# Reshaping a minibinder against a Lachnospiraceae acetyltransferase

The target is ribosomal-protein-alanine N-acetyltransferase from Lachnospiraceae, or possibly one domain of it. Its binding site combines a largely hydrophobic helical patch with a long loop of acidic and aromatic residues.

Target sequence: MIIREMAFDDISQVAEIERENSLTPWDENGLLTYLLRNDTLFLVASDPFEGGETADEEDYVEPHIYGYIGLLMVPWEADITNITVRKEERNRGIGMRLLTEMIRRCPEHGVSVIHLEVRESGAPARHLYEKTGFKVDGIRKGYYTMPTEDAVLMTLRLPGAPEY

The 77-residue starting minibinder: SRPDFKYLKKLPPVVKDGKTYLRFAYFRRFGGKVKARVMALVIDEDGNSVVEEIPQTDEELEAIAREFEEELRRAEQ

Predicted starting complex, target first:
């Protein structure tokens, strides 16, 4: 399994993952619109590309996509928009690998402060974020709907982050 | 040490005849050779959208792929 930037042919599988895991899933063209923004970065967890030196386009098999992560950037800061892993692939450390690789790429994009929101009831996701060094910095009352729930705001500061 | 890969390169958008073209180049490697496609997500005034291939000659696609290969070599040095 490798972590890499999301490409065009990944969109169909990412849309499948969205449909399995979201009450309001993005469709393929919506995902592509978001991917094509200048201020976003998306990574996928996928099988390695298969194909020898003689592999033709006709013999190409799309690698399986296990999950994905999104980042929305505002100079020196960013928000993790989502981390989603296929239901049947959970509890294999894939979410941690996606998150760790996204964090590792942040300096290349001038990002040193990363923010996210998580449901107060979302203990697995909160534990994942805490393990990577995110710390709680606030609560937003009634942020989520269906059901209504507070959001826990979490922030990770990387070396070189402004003190302000 | 990535013999095969794929990559999406974002291109400047174009607005023409009331439509927005979110353009991109899509690179894939087959048998060690990079191939390029140039495409757009085309959004009309009503918000309907469709993916279209932007016409290119074989020479143009080969030039685009070669420029991308040069970028990869520079990044590896």
């Amino acid at each position: 399994m490798i972590i890499r930037e999301m490409a065009f042919d990944d969109i169909s599988q990412v849309a499948e993952i969205e449909r399995e895991n979201s009450l309001t899933p993005w469709d393929e063209n919506g995902l592509l619109t978001y991917l094509l923004r200048n201020d976003t970065l998306f990574l996928v967890a996928s099988d390695p590309f298969e194909g020898g030196e003689t592999a033709d386009e006709e013999d190409y098999v799309e690698p399986h996509i296990y999950g994905y992560i999104g980042l929305l950037m505002v100079p020196w800061e960013a928000d993790i928009t989502n981390i989603t892993v296929r239901k049947e692939e959970r509890n294999r450390g894939i979410g941690m690998r996606l998150l760790t690789e996204m964090i590792r790429r942040c300096p290349e994009h001038g990002v040193s402060v990363i923010h996210l929101e998580v449901r107060e009831s979302g203990a697995p996701a909160r534990h994942l974020y805490e393990k990577t060094g995110f710390k709680v910095d606030g609560i937003r009352k009634g942020y989520y709907t269906m059901p209504t729930e507070d959001a826990v705001l979490m922030t990770l500061r990387l070396p070189g982050a402004p003190e302000y | 040490s990535r013999p095969d890969f794929k990559y999406l390169k974002k291109l400047p958008p174009v607005v023409k005849d009331g439509k927005t073209y979110l353009r991109f180049a899509y690179f894939r490697r087959f048998g060690g050779k990079v191939k390029a496609r140039v495409m757009a997500l085309v959004i009309d005034e009503d918000g309907n959208s469709v993916v279209e291939e932007i016409p290119q000659t074989d020479e143009e696609l080969e030039a685009i792929a070669r420029e991308f290969e040069e970028e990869l070599r520079r990044a590896e040095q």

All structures and outcomes here are computed predictions, untested by experiment. Each trial makes replacements in the best design so far, called the parent.

## The helical patch and its rim

What does L8M/L22K do, given that binder Leu8 rests on target Phe8 and Leu36, and binder Leu22 on target Thr33?

The modelled interface deteriorates. Met8 also reaches target Ala7 and Leu35, but Lys22 only grazes the helix, and binder Lys10 loses hydrogen bonds to target Leu35 and Thr40. Lysine may suit this hydrophobic edge poorly, though either replacement could be responsible.

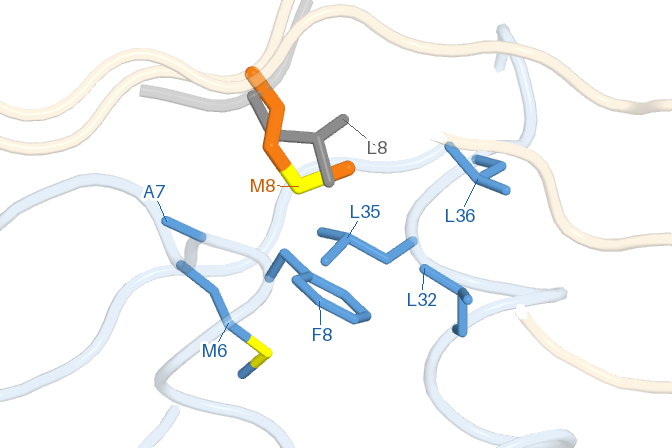
L8M, with the old side chain in gray, the new in orange, and target residues including Phe8 and Leu36 in blue. Each close-up shows one of several predicted models, with close polar atoms joined by dashes; the text goes by what most predictions agree on, which may be fewer bonds.

Binder Tyr7 brushes target Glu5 and Ala7, while binder Lys10 hydrogen-bonds to the target backbone at Leu35, Arg37 and Thr40. How does Y7P/K10L fare?

It comes out far behind in the prediction, with no reliable placement on the target. Leucine's side chain cannot donate hydrogen bonds, and proline may distort the binder's first strand.

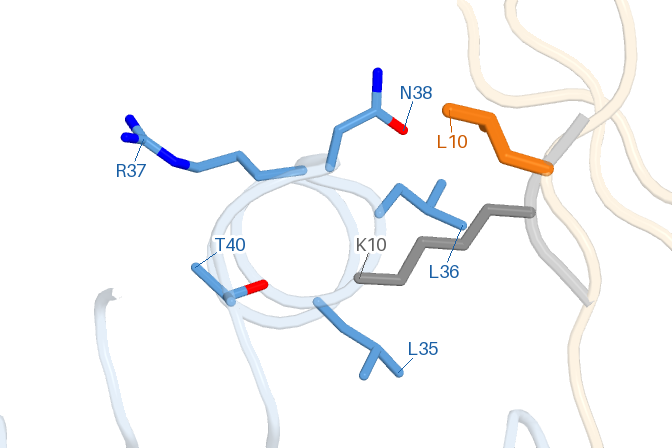
K10L laid onto the parent's pose, near target Leu35, Arg37 and Thr40.

What about K6L/K10D, which replaces the same lysine along with binder Lys6, a salt-bridge partner of target Asp10 and Glu62?

Predicted affinity falls sharply, and the binder's position becomes uncertain. Aspartate probably repels the backbone oxygens that welcome lysine, although its effect cannot be separated from that of Leu6.

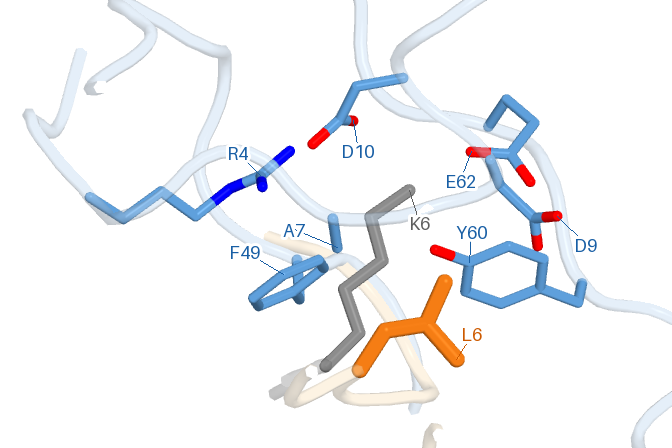
K6L laid onto the parent's pose, near target Arg4, Asp10 and Glu62.

Binder Leu41 lies against target Asn29, Leu32 and Thr33. What follows from L41E?

The modelled interface deteriorates badly, leaving no dependable arrangement to inspect. The likely cause is the cost of burying a carboxylate where leucine covers the helix.

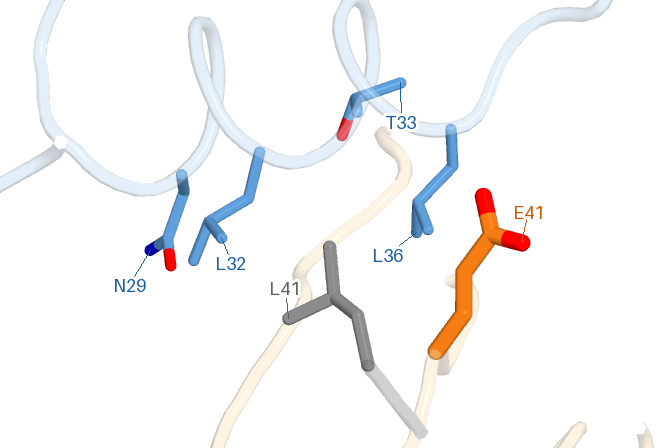
L41E beside target Asn29, Leu32 and Thr33.

## The central strand and the amino terminus

Binder Arg28, on the third strand, forms salt bridges with target Asp9 and Glu57. What does R28M bring?

Predicted affinity rises, and this design becomes the parent. Met28 gives up the salt bridges and settles against target Tyr60. In this setting, covering an aromatic ring may be worth more than charge pairs that compete with water.

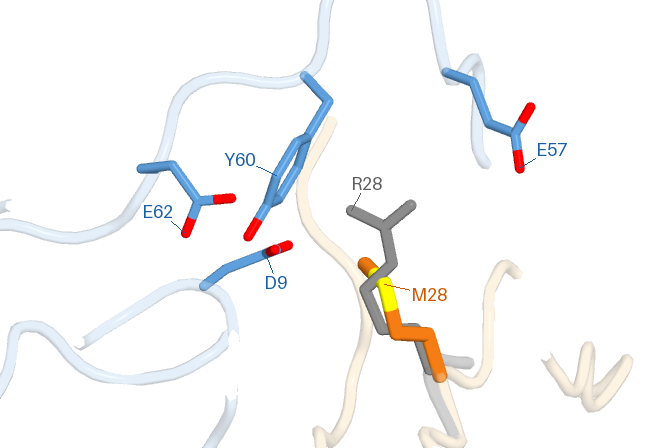
R28M among target Asp9, Glu57 and Tyr60.

How does R2Y/Y26L compare, when binder Arg2 has no lasting contact and binder Tyr26 lies on target Phe8 and hydrogen-bonds to target Asp9?

The pair lands far behind the parent in the prediction, without a trustworthy pose. Losing the polar group at position 26 is a plausible cause, but Tyr2 may contribute.

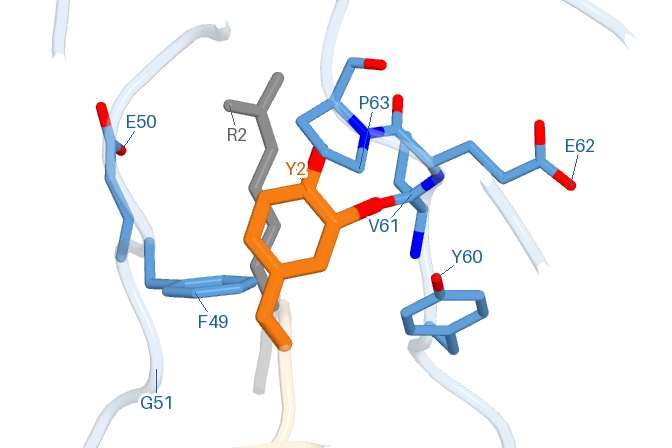
R2Y near target Phe49, Tyr60 and Pro63.

Binder Pro3 has no steady partner, and binder Leu22 touches target Thr33. Where does P3I/L22M lead?

Predicted affinity falls. Ile3 reaches target Tyr60 and Met22 spans target Thr33 and Leu36, so the contacts do not explain the loss.

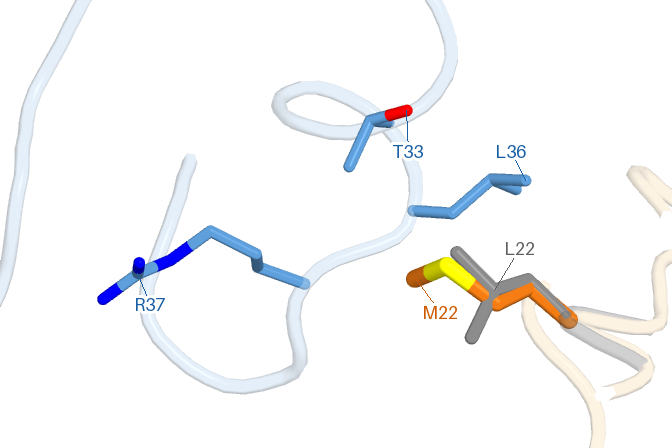
L22M beside target Thr33, Leu36 and Arg37.

And R2N alone, replacing the binder's unengaged Arg2?

The prediction is about level, so the parent stays. Asn2 meets target Pro63, and binder Ser1 makes backbone hydrogen bonds with target Asp59 and Val61, while binder Lys6 loses its bridge to target Glu62. These changes may offset one another.

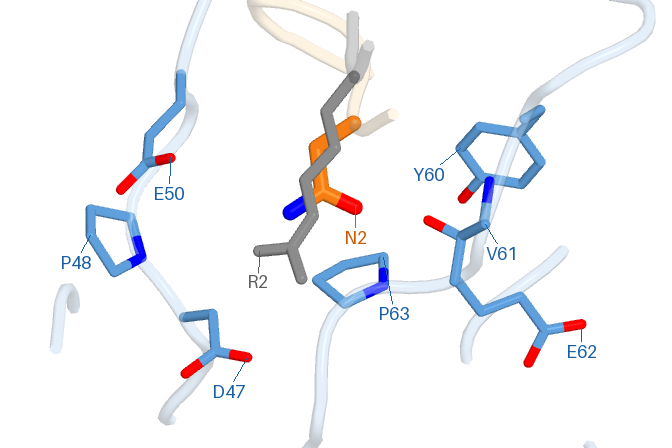
R2N near target Val61, Glu62 and Pro63.

Besides its salt bridges, binder Lys6 touches target Ala7 and Phe49 and sits near the positive target Arg4, while binder Tyr7 only skims the surface. What comes of K6P/Y7H?

The modelled interface improves, and both replacements are carried forward. Pro6 nestles against target Arg4, Ala7 and Phe49, His7 remains peripheral, and binder Asp4 gains contact with target Arg4. Relieving charge repulsion and stiffening the loop may help, though neither replacement is tested alone.

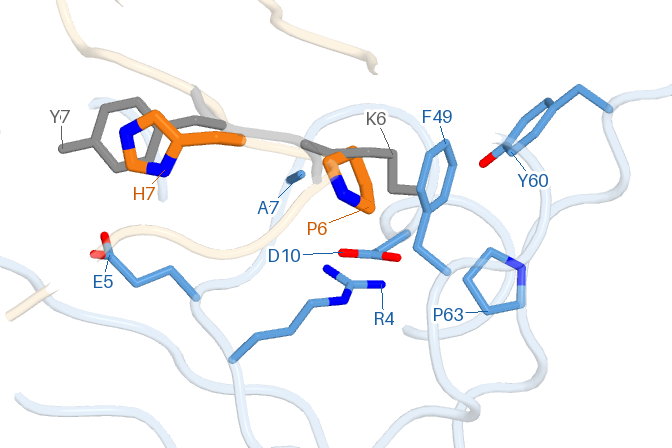
K6P/Y7H beside target Arg4, Glu5, Ala7 and Phe49.

Binder Phe24 sits among target Phe8, Leu32 and Leu36, and binder Lys10 still bonds to the target backbone. What is the effect of K10R/F24I?

Predicted affinity falls steeply, and no convincing complex emerges. Charge and hydrophobicity are preserved, which suggests that shape matters at one or both positions: arginine has a broader tip than lysine, and isoleucine less reach than phenylalanine.

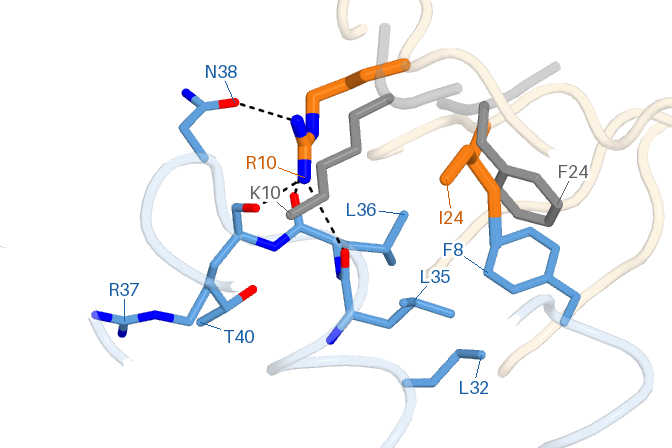
K10R/F24I with target Phe8, Leu32, Leu36 and Thr40.

## The acidic loop and the strand beside it

Binder Phe30 contacts target Gly51, Glu57 and Tyr60, and binder Gly31 shares a backbone hydrogen bond with target Thr54. How does F30N/G31S turn out?

The modelled interface deteriorates greatly. Asn30 hardly reaches the loop, Ser31 bonds to target Asp56 instead, and packing is lost near the binder's amino terminus. The loop may need the aromatic ring, glycine's flexibility, or both.

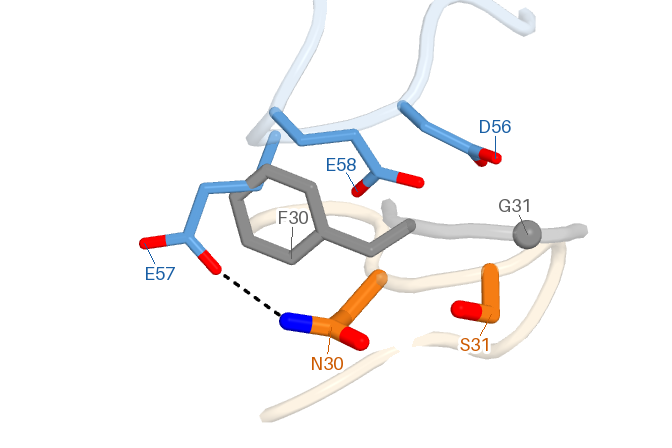
F30N/G31S, with the parent laid onto the new pose, near target Asp56, Glu57 and Glu58.

What if G31P alone replaces that backbone partner of target Thr54?

This variant comes out far behind in the prediction. Pro31 touches target Thr54 and Ala55, but the hydrogen bond is gone, as are the contacts of binder Gly32 with target Gly52 and binder Phe30 with target Tyr60. Proline's rigid ring and missing amide hydrogen probably disrupt the pairing of the loops.

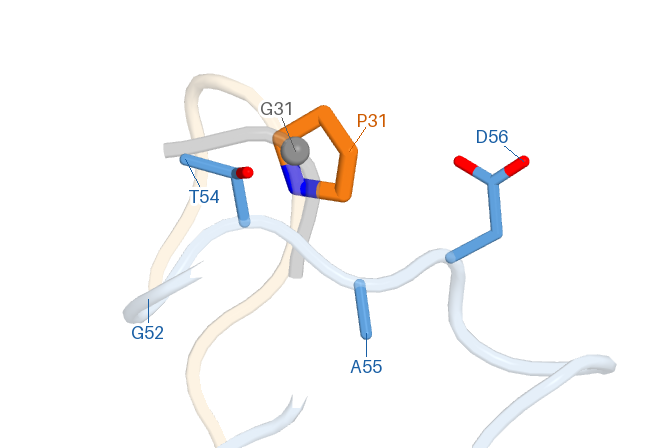
G31P beside target Gly52, Thr54 and Ala55.

Binder Ala25 makes no regular contact, whereas binder Tyr26 lies along target Ala7, Phe8 and Asp9, hydrogen-bonding to the last. What happens with A25E/Y26Q?

The design comes out ahead in the prediction and becomes the parent. Gln26 stays against target Phe8 and hydrogen-bonds to its backbone, which the leucine tried earlier cannot do with its side chain. That bond may explain the gain, though Glu25, with no steady partner, could act indirectly.

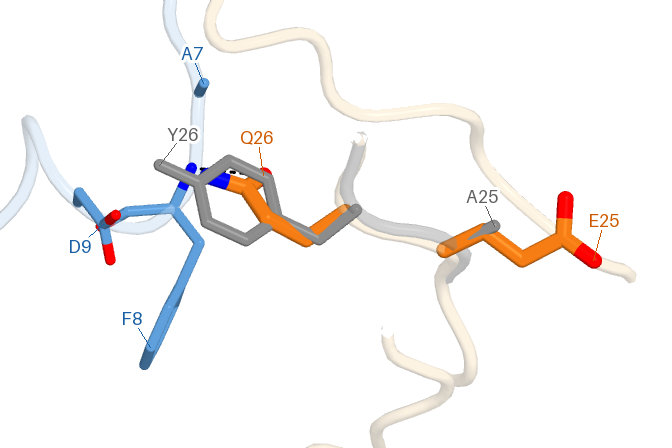
A25E/Y26Q with target Ala7, Phe8 and Asp9.

Binder Met28 now lies against target Phe49 and Tyr60. What does restoring arginine with M28R do?

Predicted affinity is essentially unchanged, and the parent keeps methionine. Arg28 bridges to target Asp9 and also touches target Tyr60, unlike in the starting design. Methionine's earlier advantage therefore seems to depend on its surroundings.

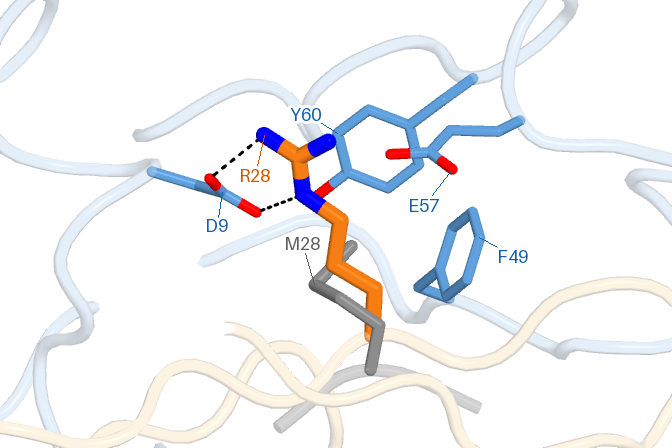
M28R among target Asp9, Phe49 and Tyr60.

How does M28R/G31P fare, with binder Met28 on those aromatic rings and binder Gly31 now bonded to the backbone of target Gly52 and Ala55?

The modelled interface deteriorates. Arg28 again meets target Asp9 and Tyr60, but Pro31 merely rests on target Thr54. Binder Lys10 and Gln26 also lose their bonds to target Thr40 and Phe8, respectively. Since M28R alone is neutral, proline is the likely cause.

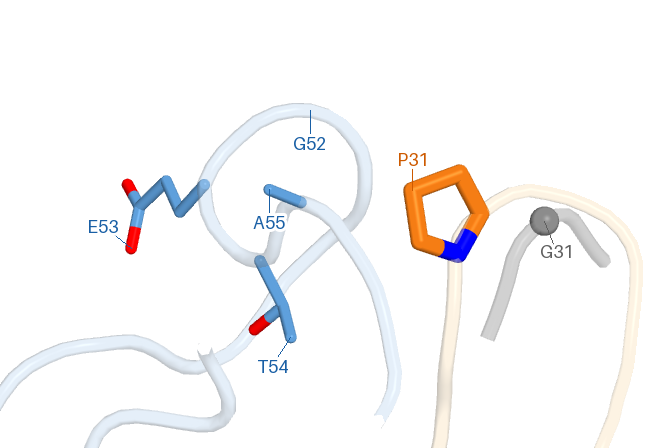
G31P near target Gly52, Glu53, Thr54 and Ala55.

## The whole interface

The best design carries K6P/Y7H/A25E/Y26Q/R28M and comes out far ahead of the start, with a confidently predicted interface.

Its sequence: SRPDFPHLKKLPPVVKDGKTYLRFEQFMRFGGKVKARVMALVIDEDGNSVVEEIPQTDEELEAIAREFEEELRRAEQ

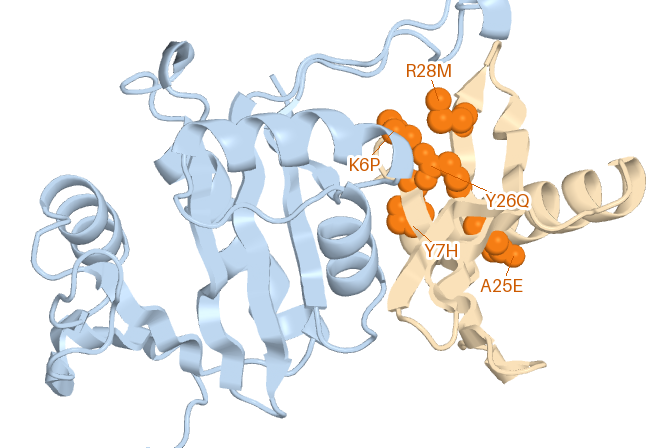
The final complex, with the target pale blue, the binder pale orange, and side chains that differ from the start as orange spheres.

The predictions favor hydrophobic cover for the helical patch around target Phe8, Leu32 and Leu36, supplied by binder Leu8, Leu22, Phe24 and Leu41. Beside it, they favor side chains that hydrogen-bond to the target backbone: lysine at binder position 10 and glutamine at 26, the latter tested only with Glu25.

Toward the acidic loop, they favor binder Phe30, a flexible Gly31, and a long side chain at position 28 that reaches target Tyr60. Near target Arg4, binder Pro6 with His7 is preferred to lysine with tyrosine.

The clearest things to avoid in the binder are glutamate at 41 and proline at 31. Replacing Lys10 also looks risky, since every variant that does so falls far behind in the prediction, although each carries a second replacement.